Researcher: What surface does the binder cover on this target, a SpoIIAA-like protein from Ohtaekwangia?

Modeller: A patch of helices and adjoining loops, where exposed hydrophobic side chains lie beside acidic ones. The binder lays two helices across it. Every structure and binding outcome here is a prediction, with no measured affinity behind it.

Researcher: The target sequence is MEIYYDQDYVVVYYSAEANAVVMRWKAASTSEEYRAALNVLLAAIEHFKTGKVIADTTHLGTIHPDDQAWSVTEWTLKAISAGYSHLAIVLPTEVFTKMSVEETMGQVTEILRFSYFEGMDAAIVWIKQQ

The starting binder is SNMSKAELARQRRKLERGMKNSLEKRDAMIAELEEALESGEPDEEEAEELREQLAFARDYREAGERVFKERIAKLERAEARA

A model of the two together, with the target as the first chain:
Amino acid sequence: MEIYYDQDYVVVYYSAEANAVVMRWKAASTSEEYRAALNVLLAAIEHFKTGKVIADTTHLGTIHPDDQAWSVTEWTLKAISAGYSHLAIVLPTEVFTKMSVEETMGQVTEILRFSYFEGMDAAIVWIKQQ
Amino acid sequence: SNMSKAELARQRRKLERGMKNSLEKRDAMIAELEEALESGEPDEEEAEELREQLAFARDYREAGERVFKERIAKLERAEARA
Repeated sequence: MEIYYDQDYVVVYYSAEANAVVMRWKAASTSEEYRAALNVLLAAIEHFKTGKVIADTTHLGTIHPDDQAWSVTEWTLKAISAGYSHLAIVLPTEVFTKMSVEETMGQVTEILRFSYFEGMDAAIVWIKQQ
Repeated sequence: SNMSKAELARQRRKLERGMKNSLEKRDAMIAELEEALESGEPDEEEAEELREQLAFARDYREAGERVFKERIAKLERAEARA
């Protein structure tokens, strides 16, 4: 595990085992923090030269609709151009946050392959097979 | 980019369907919170928590609708120019 970015609300690291960038949310974030973390994730995809990502959203706060729109119309397209290809999402249990994650992914381009998981172990197994 | 009028219209219709589906889910959630609050079963602390959740759900619904409409309007303007 190689830590790339570590804040109160999020950690981003590289897993050599999975050949994936892992983004684990620790707490709700502001829109600025959310967008900064996604831009760090893009930089990590470029740096580690992998298109495989695990996003643990267990503790992610509800994604504001403006940030949802930004992520699907701007961020995701840049990330795909950088090699982003697969996303394993560990879903939160909090109902509004879960809804915001699912709504975001329902708007994303079909070029990105993604799946939902209840825990990190299942997400890791799936991403390693991609 | 140089998307055709037909391609822009397809994206707009997809976004309109997405808005409808999303707002229906948010409205259902608001209705559940309203029903729980109106039931008379919550004590004062539970009722206050429900009121906070309901205020959040209403703000989230309003912001979502605004953002969907802004994106749809942008596509409509692009269609008119295509």

What do the binder substitutions K25R and R26Y do?

Modeller: In the first helix, K25 grazes target M99, and R26 forms a salt bridge with target E103. The pair is predicted to improve binding greatly and becomes the running best. R25 lies against M99 and pairs with target E102, while Y26 covers target F96 and M99. Burying these hydrophobic residues while retaining a salt bridge probably helps.

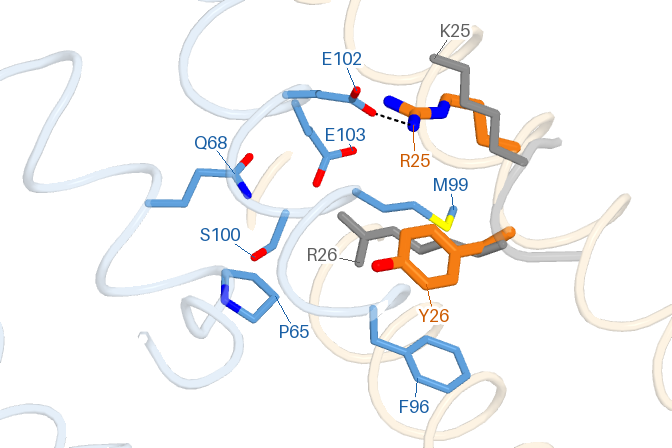
K25R and R26Y near target F96, M99, E102 and E103, with old side chains gray, new ones orange and target residues blue. Dashes in these pictures mark polar contacts in a single prediction; some don't hold up in repeat predictions, and the text doesn't count them.

Researcher: What about Y60L with R66F, in the second helix?

Modeller: Y60 rests on target T62, I63 and P65, hydrogen-bonding to the I63 backbone; R66 pairs with target D66. Binding is predicted to be severely impaired. No reliable pose emerges, though leaving D66 without its partner is a plausible cost.

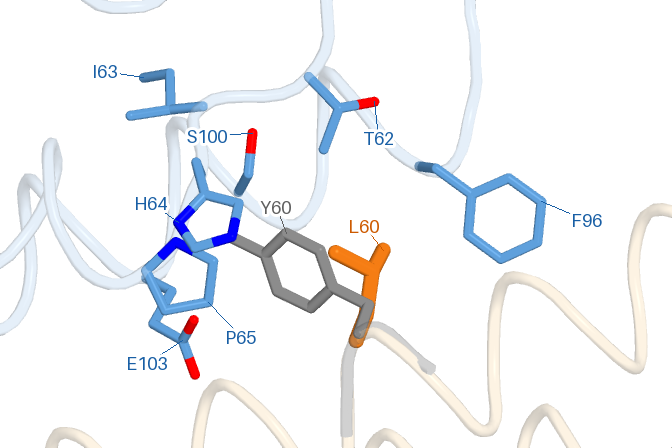
Y60L overlaid on the earlier pose, near target T62, I63 and P65.

Researcher: And M29F with A63L?

Modeller: M29 touches target V95, F96 and M99, and A63 sits against target P65. This variant is predicted to impair binding sharply. F29 keeps those neighbours and L63 adds target H64, but the binder shifts and R66 loses its salt bridge. The added bulk may prevent a close fit.

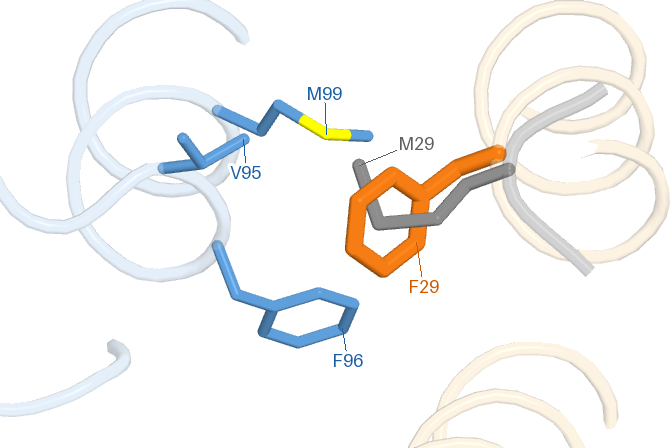
M29F beside target V95, F96 and M99.

Researcher: How do R25Y and F56Y fare?

Modeller: R25 contacts target M99 and E102, while F56 leans on target T62 and F96. They are predicted to impair binding heavily, leaving the binder's placement uncertain. Tyrosine cannot replace arginine's charge, and a hydroxyl at 56 may be awkward to bury.

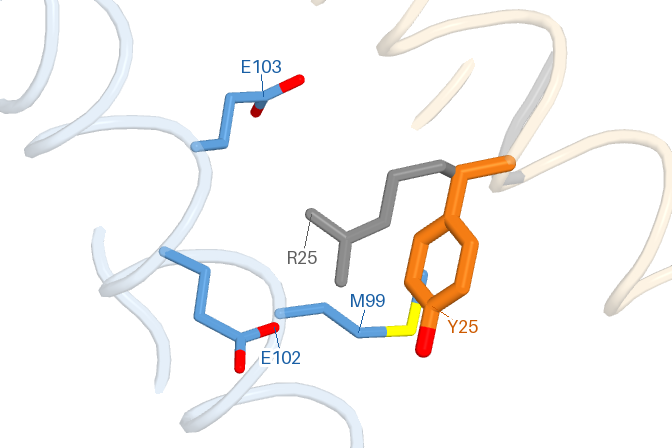
R25Y overlaid on the earlier pose, near target M99 and E102.

Researcher: Suppose the substitutions are V67T and F68R.

Modeller: V67 meets target P65 and D66, and F68 lies on target Q107. Together they are predicted to impair binding. T67 keeps the same partners, but R68 only brushes target Q68, E103 and Q107. Polar replacements seem to give up packing for little return.

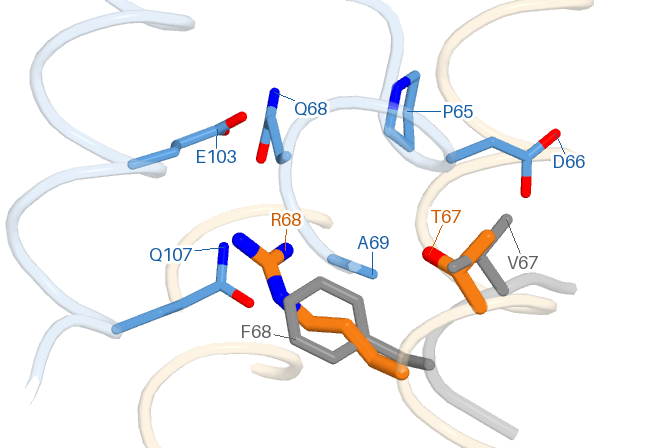
V67T and F68R near target P65, D66 and Q107.

Researcher: What happens with R66M and F68A?

Modeller: R66 supplies the salt bridge to target D66, and F68 the packing on target Q107. The prediction is a large impairment of binding. Neither replacement holds a lasting contact, and binder A63 leaves target P65, so the second helix probably loses its anchoring.

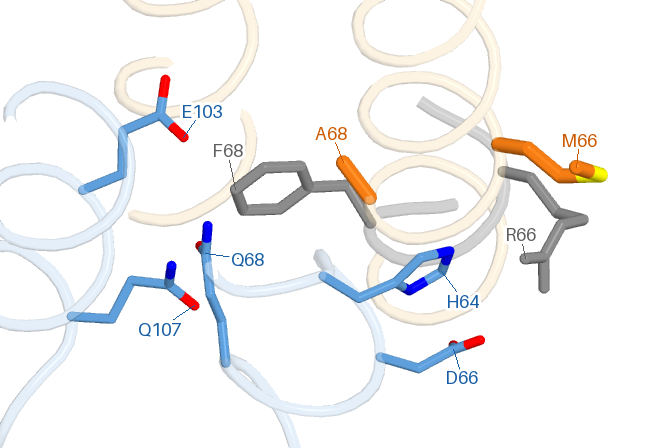
R66M and F68A near target D66 and Q107.

Researcher: How about S22I with A63H?

Modeller: S22 hydrogen-bonds to target E103, and A63 abuts target P65. These are predicted to impair binding greatly. The binder docks differently, with H63 at target K26 and A27. Isoleucine cannot make serine's hydrogen bond, and histidine may crowd the proline.

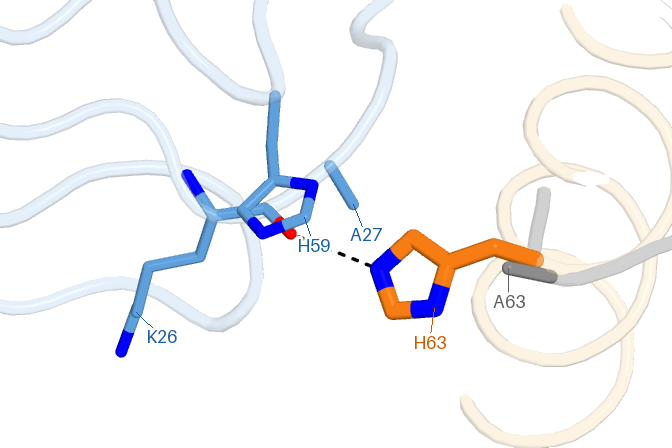
A63H near target K26 and A27, with the old binder overlaid on the new pose.

Researcher: And S22E with F56L?

Modeller: S22 donates its hydrogen bond to target E103, while F56 spans target T62 and F96. Predicted binding is badly impaired. In a different pose, E22 lies near the like-charged target D67 and L56 has no stable partner. Repulsion from E103 could disfavor the original placement.

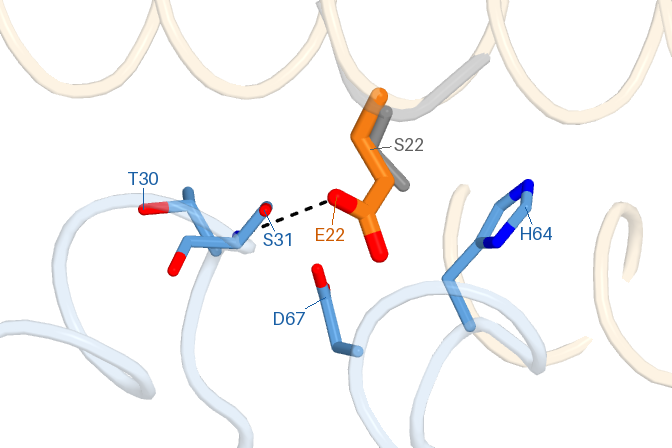
S22E near target H64 and D67, with the old binder overlaid on the new pose.

Researcher: What comes of G18H and M29I?

Modeller: G18 has no persistent target contact; M29 lies over target V95, F96 and M99. The combination is predicted to improve binding, making it the running best. H18 touches target E103 and hydrogen-bonds to Q107, while I29 keeps F96 and M99. Replacing glycine may also steady the helix, but the two contributions cannot be separated.

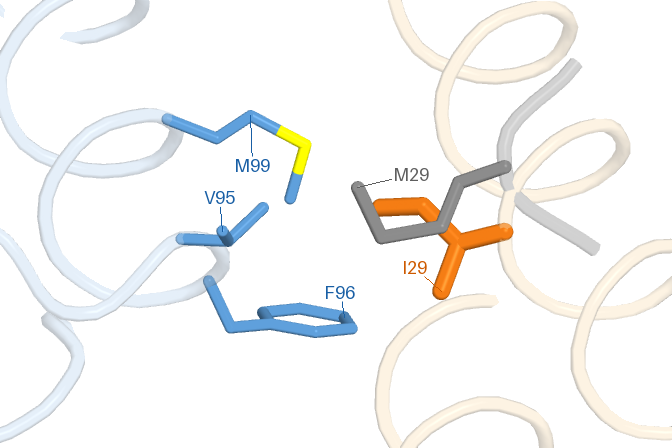
M29I beside target V95, F96 and M99.

Researcher: From there, what about L15Q and R25V?

Modeller: L15 skims target Q107, and R25 engages target M99 and E102. Binding is predicted to be strongly impaired, with no dependable pose. Valine lacks both arginine's reach and its charge, which makes it the likelier cause.

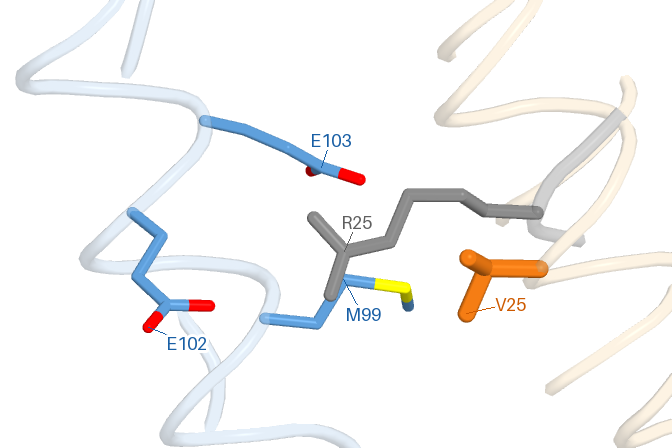
R25V near target M99, E102 and E103.

Researcher: How does Y26M with R71S turn out?

Modeller: In the running best, Y26 touches target M99 and hydrogen-bonds to E103; R71 hydrogen-bonds to target Q107. This pair is predicted to impair binding. M26 retains only M99, and S71 scarcely reaches target A69. Gains elsewhere apparently do not repay the lost polar contacts.

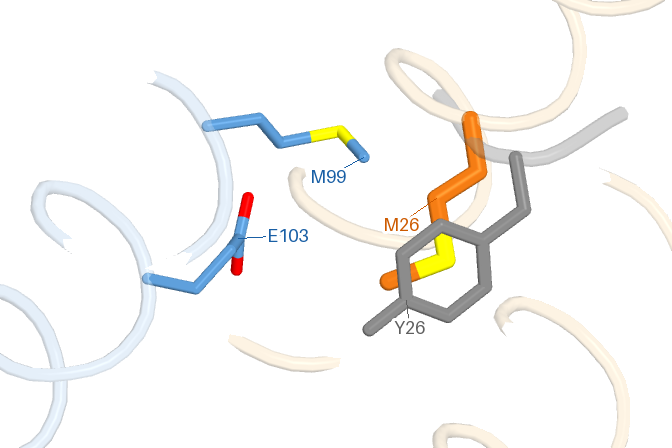
Y26M near target M99 and E103.

Researcher: What about H18A and Y60M?

Modeller: H18 contacts target E103 and Q107. Y60 covers target T62, I63, P65 and F96, with a hydrogen bond to the I63 backbone. The variant is predicted to improve binding and is carried forward. A18 just grazes Q107, and M60 rests on target H64. Binder K14 gains a hydrogen bond to the target V108 backbone, and Y26 trades E103 for F96. Smaller or more flexible side chains may let the helices settle, though the contacts alone don't explain the gain.

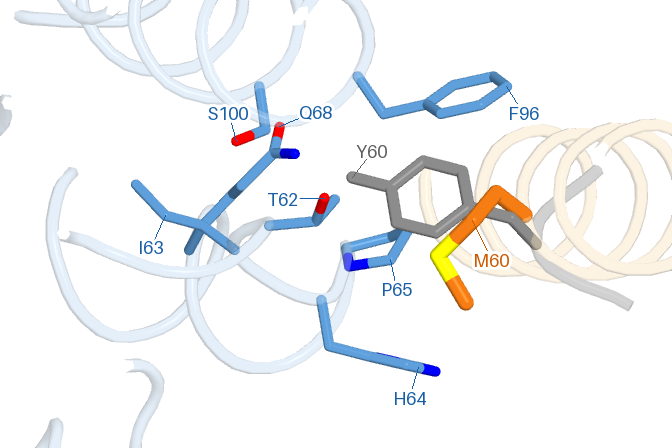
Y60M near target T62, H64, P65 and F96.

Researcher: And K14R with G64F?

Modeller: K14 lies along target Q107 and bonds to the V108 backbone, while G64 hardly touches target P65. A large impairment of binding is predicted. R14 turns to a salt bridge with target E110, F64 presses on target P65 and E103, and binder Y26 loses target F96. A ring replacing glycine may wedge the surfaces apart.

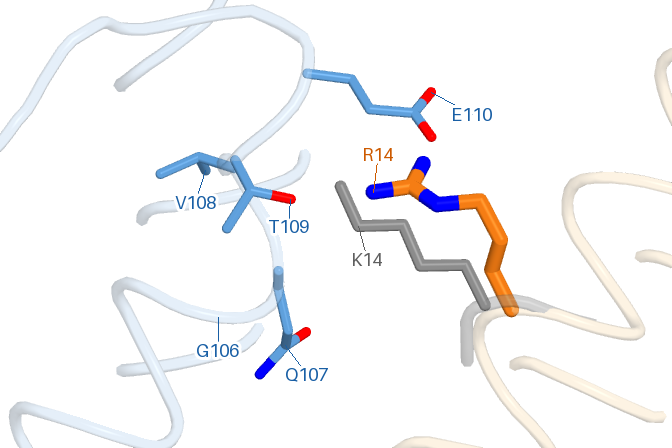
K14R near target Q107, V108 and E110.

Researcher: What do R10K and F56L do?

Modeller: R10 makes glancing contact with target E110, and F56 rests on target T62 and F96. They are predicted to impair binding. K10 forms a salt bridge with E110, but L56 keeps only F96. An exposed charge pair may be worth less than the ring's broad packing.

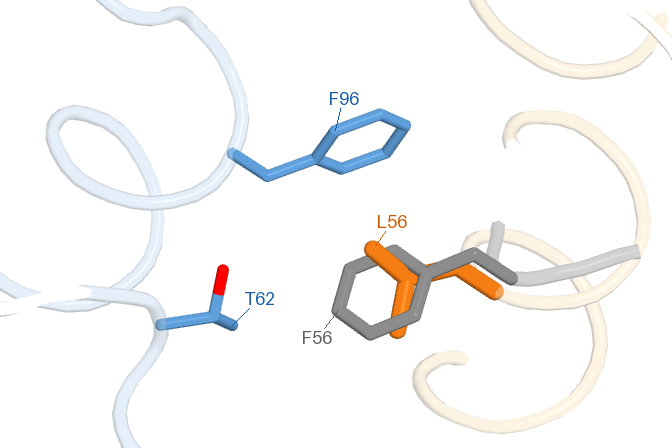
F56L beside target T62 and F96.

Researcher: How about R25K with A57V?

Modeller: R25 joins target M99 and E102, and A57 sits against target F96. Here binding is predicted to be greatly impaired. The binder relocates, putting K25 on target L77 and V57 on target I80. Lysine may hold the original site less well, and valine may crowd F96.

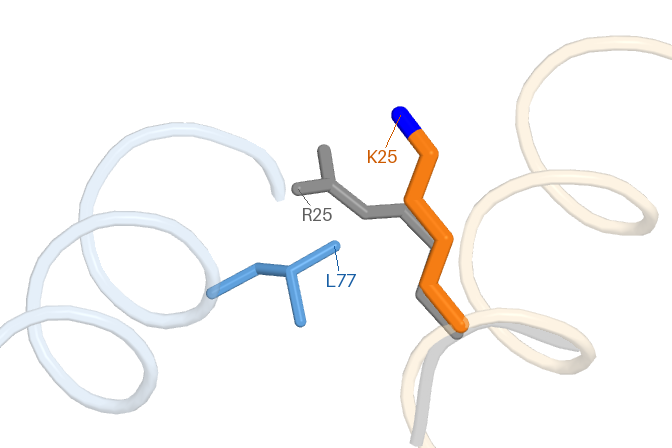
R25K near target L77, with the old binder overlaid on the new pose.

Researcher: And Y26H with A63L?

Modeller: Y26 covers target F96 and M99; A63 adjoins target P65. The pair is predicted to impair binding severely, and no convincing pose remains. Histidine offers less hydrophobic surface, and every variant enlarging position 63 fares poorly, although always with another substitution present.

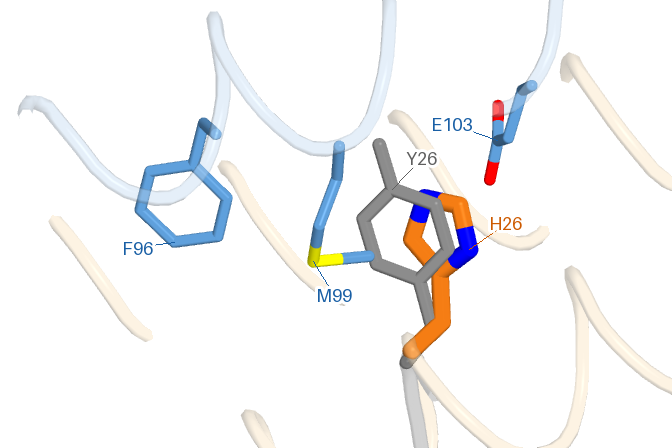
Y26H overlaid on the earlier pose, near target F96 and M99.

Researcher: What is the effect of S22Y and A57L?

Modeller: S22 nestles against target E103 and hydrogen-bonds to it, while A57 touches target F96. Predicted binding is markedly impaired, by a wide margin. Both replacements keep their neighbours, but that hydrogen bond disappears and binder Y26 and F56 come off F96. The larger side chains probably act as spacers.

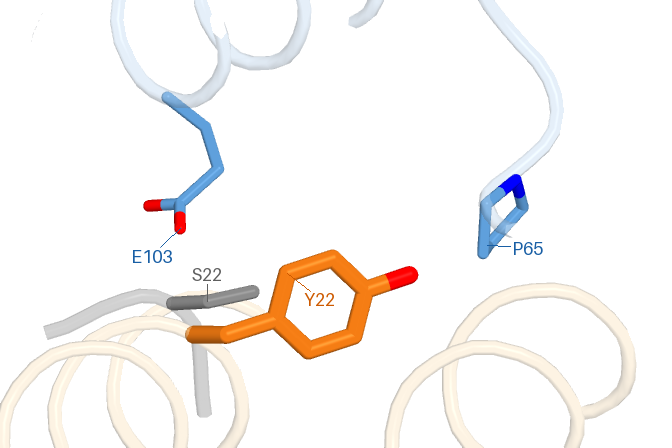
S22Y near target P65 and E103.

Researcher: What about R66N with R71Y?

Modeller: R66 pairs with target D66; R71 touches target A69 and hydrogen-bonds to Q107. These substitutions are predicted to impair binding. N66 finds no regular partner, Y71 lies on target A69 and T73, and binder F68 leaves Q107. The ring's packing seems a poor exchange for the arginines' polar contacts.

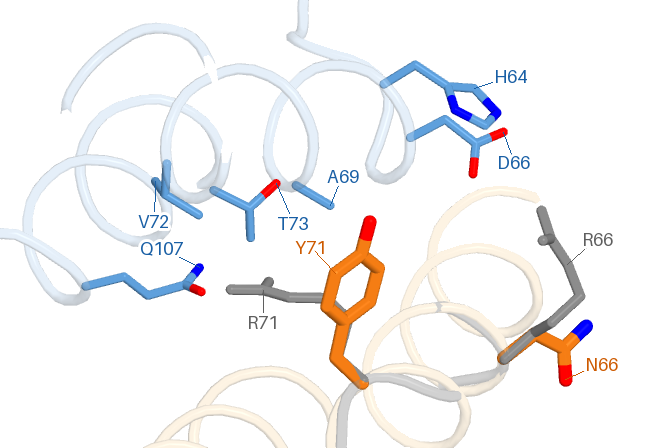
R66N and R71Y near target D66, A69, T73 and Q107.

Researcher: And A57W with R71T?

Modeller: A57 faces target F96, and R71 reaches target A69 and Q107. They are predicted to impair binding greatly, with no trustworthy pose. Tryptophan probably overfills the space, and threonine is likely too short to reach Q107.

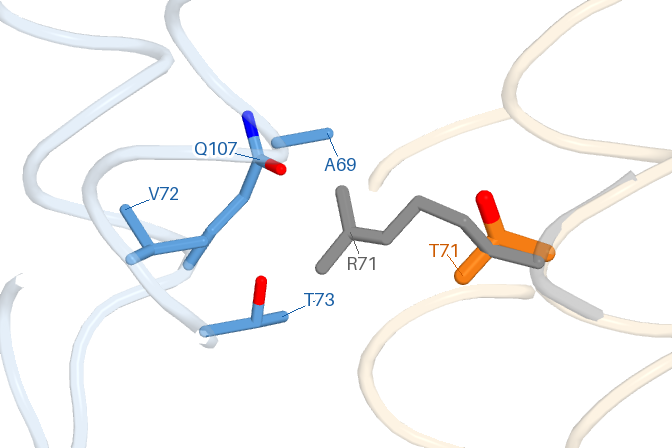
R71T overlaid on the earlier pose, near target A69 and Q107.

Researcher: Which design is best overall?

Modeller: The one carrying G18A, K25R, R26Y, M29I and Y60M. It is predicted to improve binding greatly over the start, with a confidently modelled interface.

Its sequence is SNMSKAELARQRRKLERAMKNSLERYDAIIAELEEALESGEPDEEEAEELREQLAFARDMREAGERVFKERIAKLERAEARA

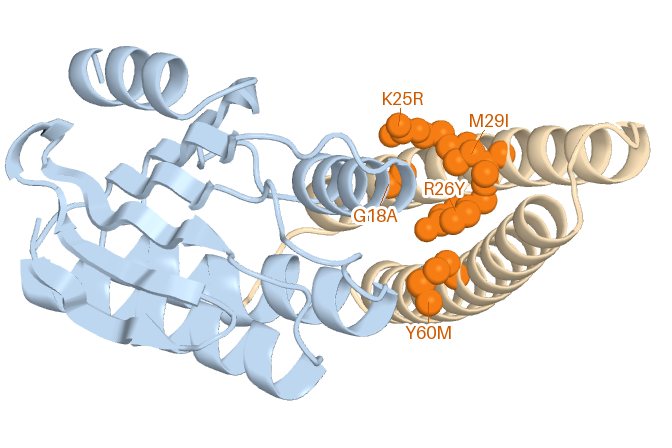
The final complex, with the target pale blue, the binder pale orange and side chains that differ from the start as orange spheres.

Researcher: So what does this target want from a binder?

Modeller: Substitutions come in pairs, so individual roles are inferences. The predictions favor hydrophobic cover over target F96 and M99, from binder Y26, I29 and F56, with a flexible M60 on target H64. Binder V67 and F68 add packing on target P65 and Q107, respectively.

Around these, they favor long, basic side chains: binder R25 for target E102, R66 for D66, R71 for Q107 and K14 for the V108 backbone. Close approaches suit small residues: binder S22 bonding to target E103, A57 against F96, and A63 and G64 beside P65. They disfavor adding bulk at those tight spots, placing an acid opposite E103, or giving up the interface arginines.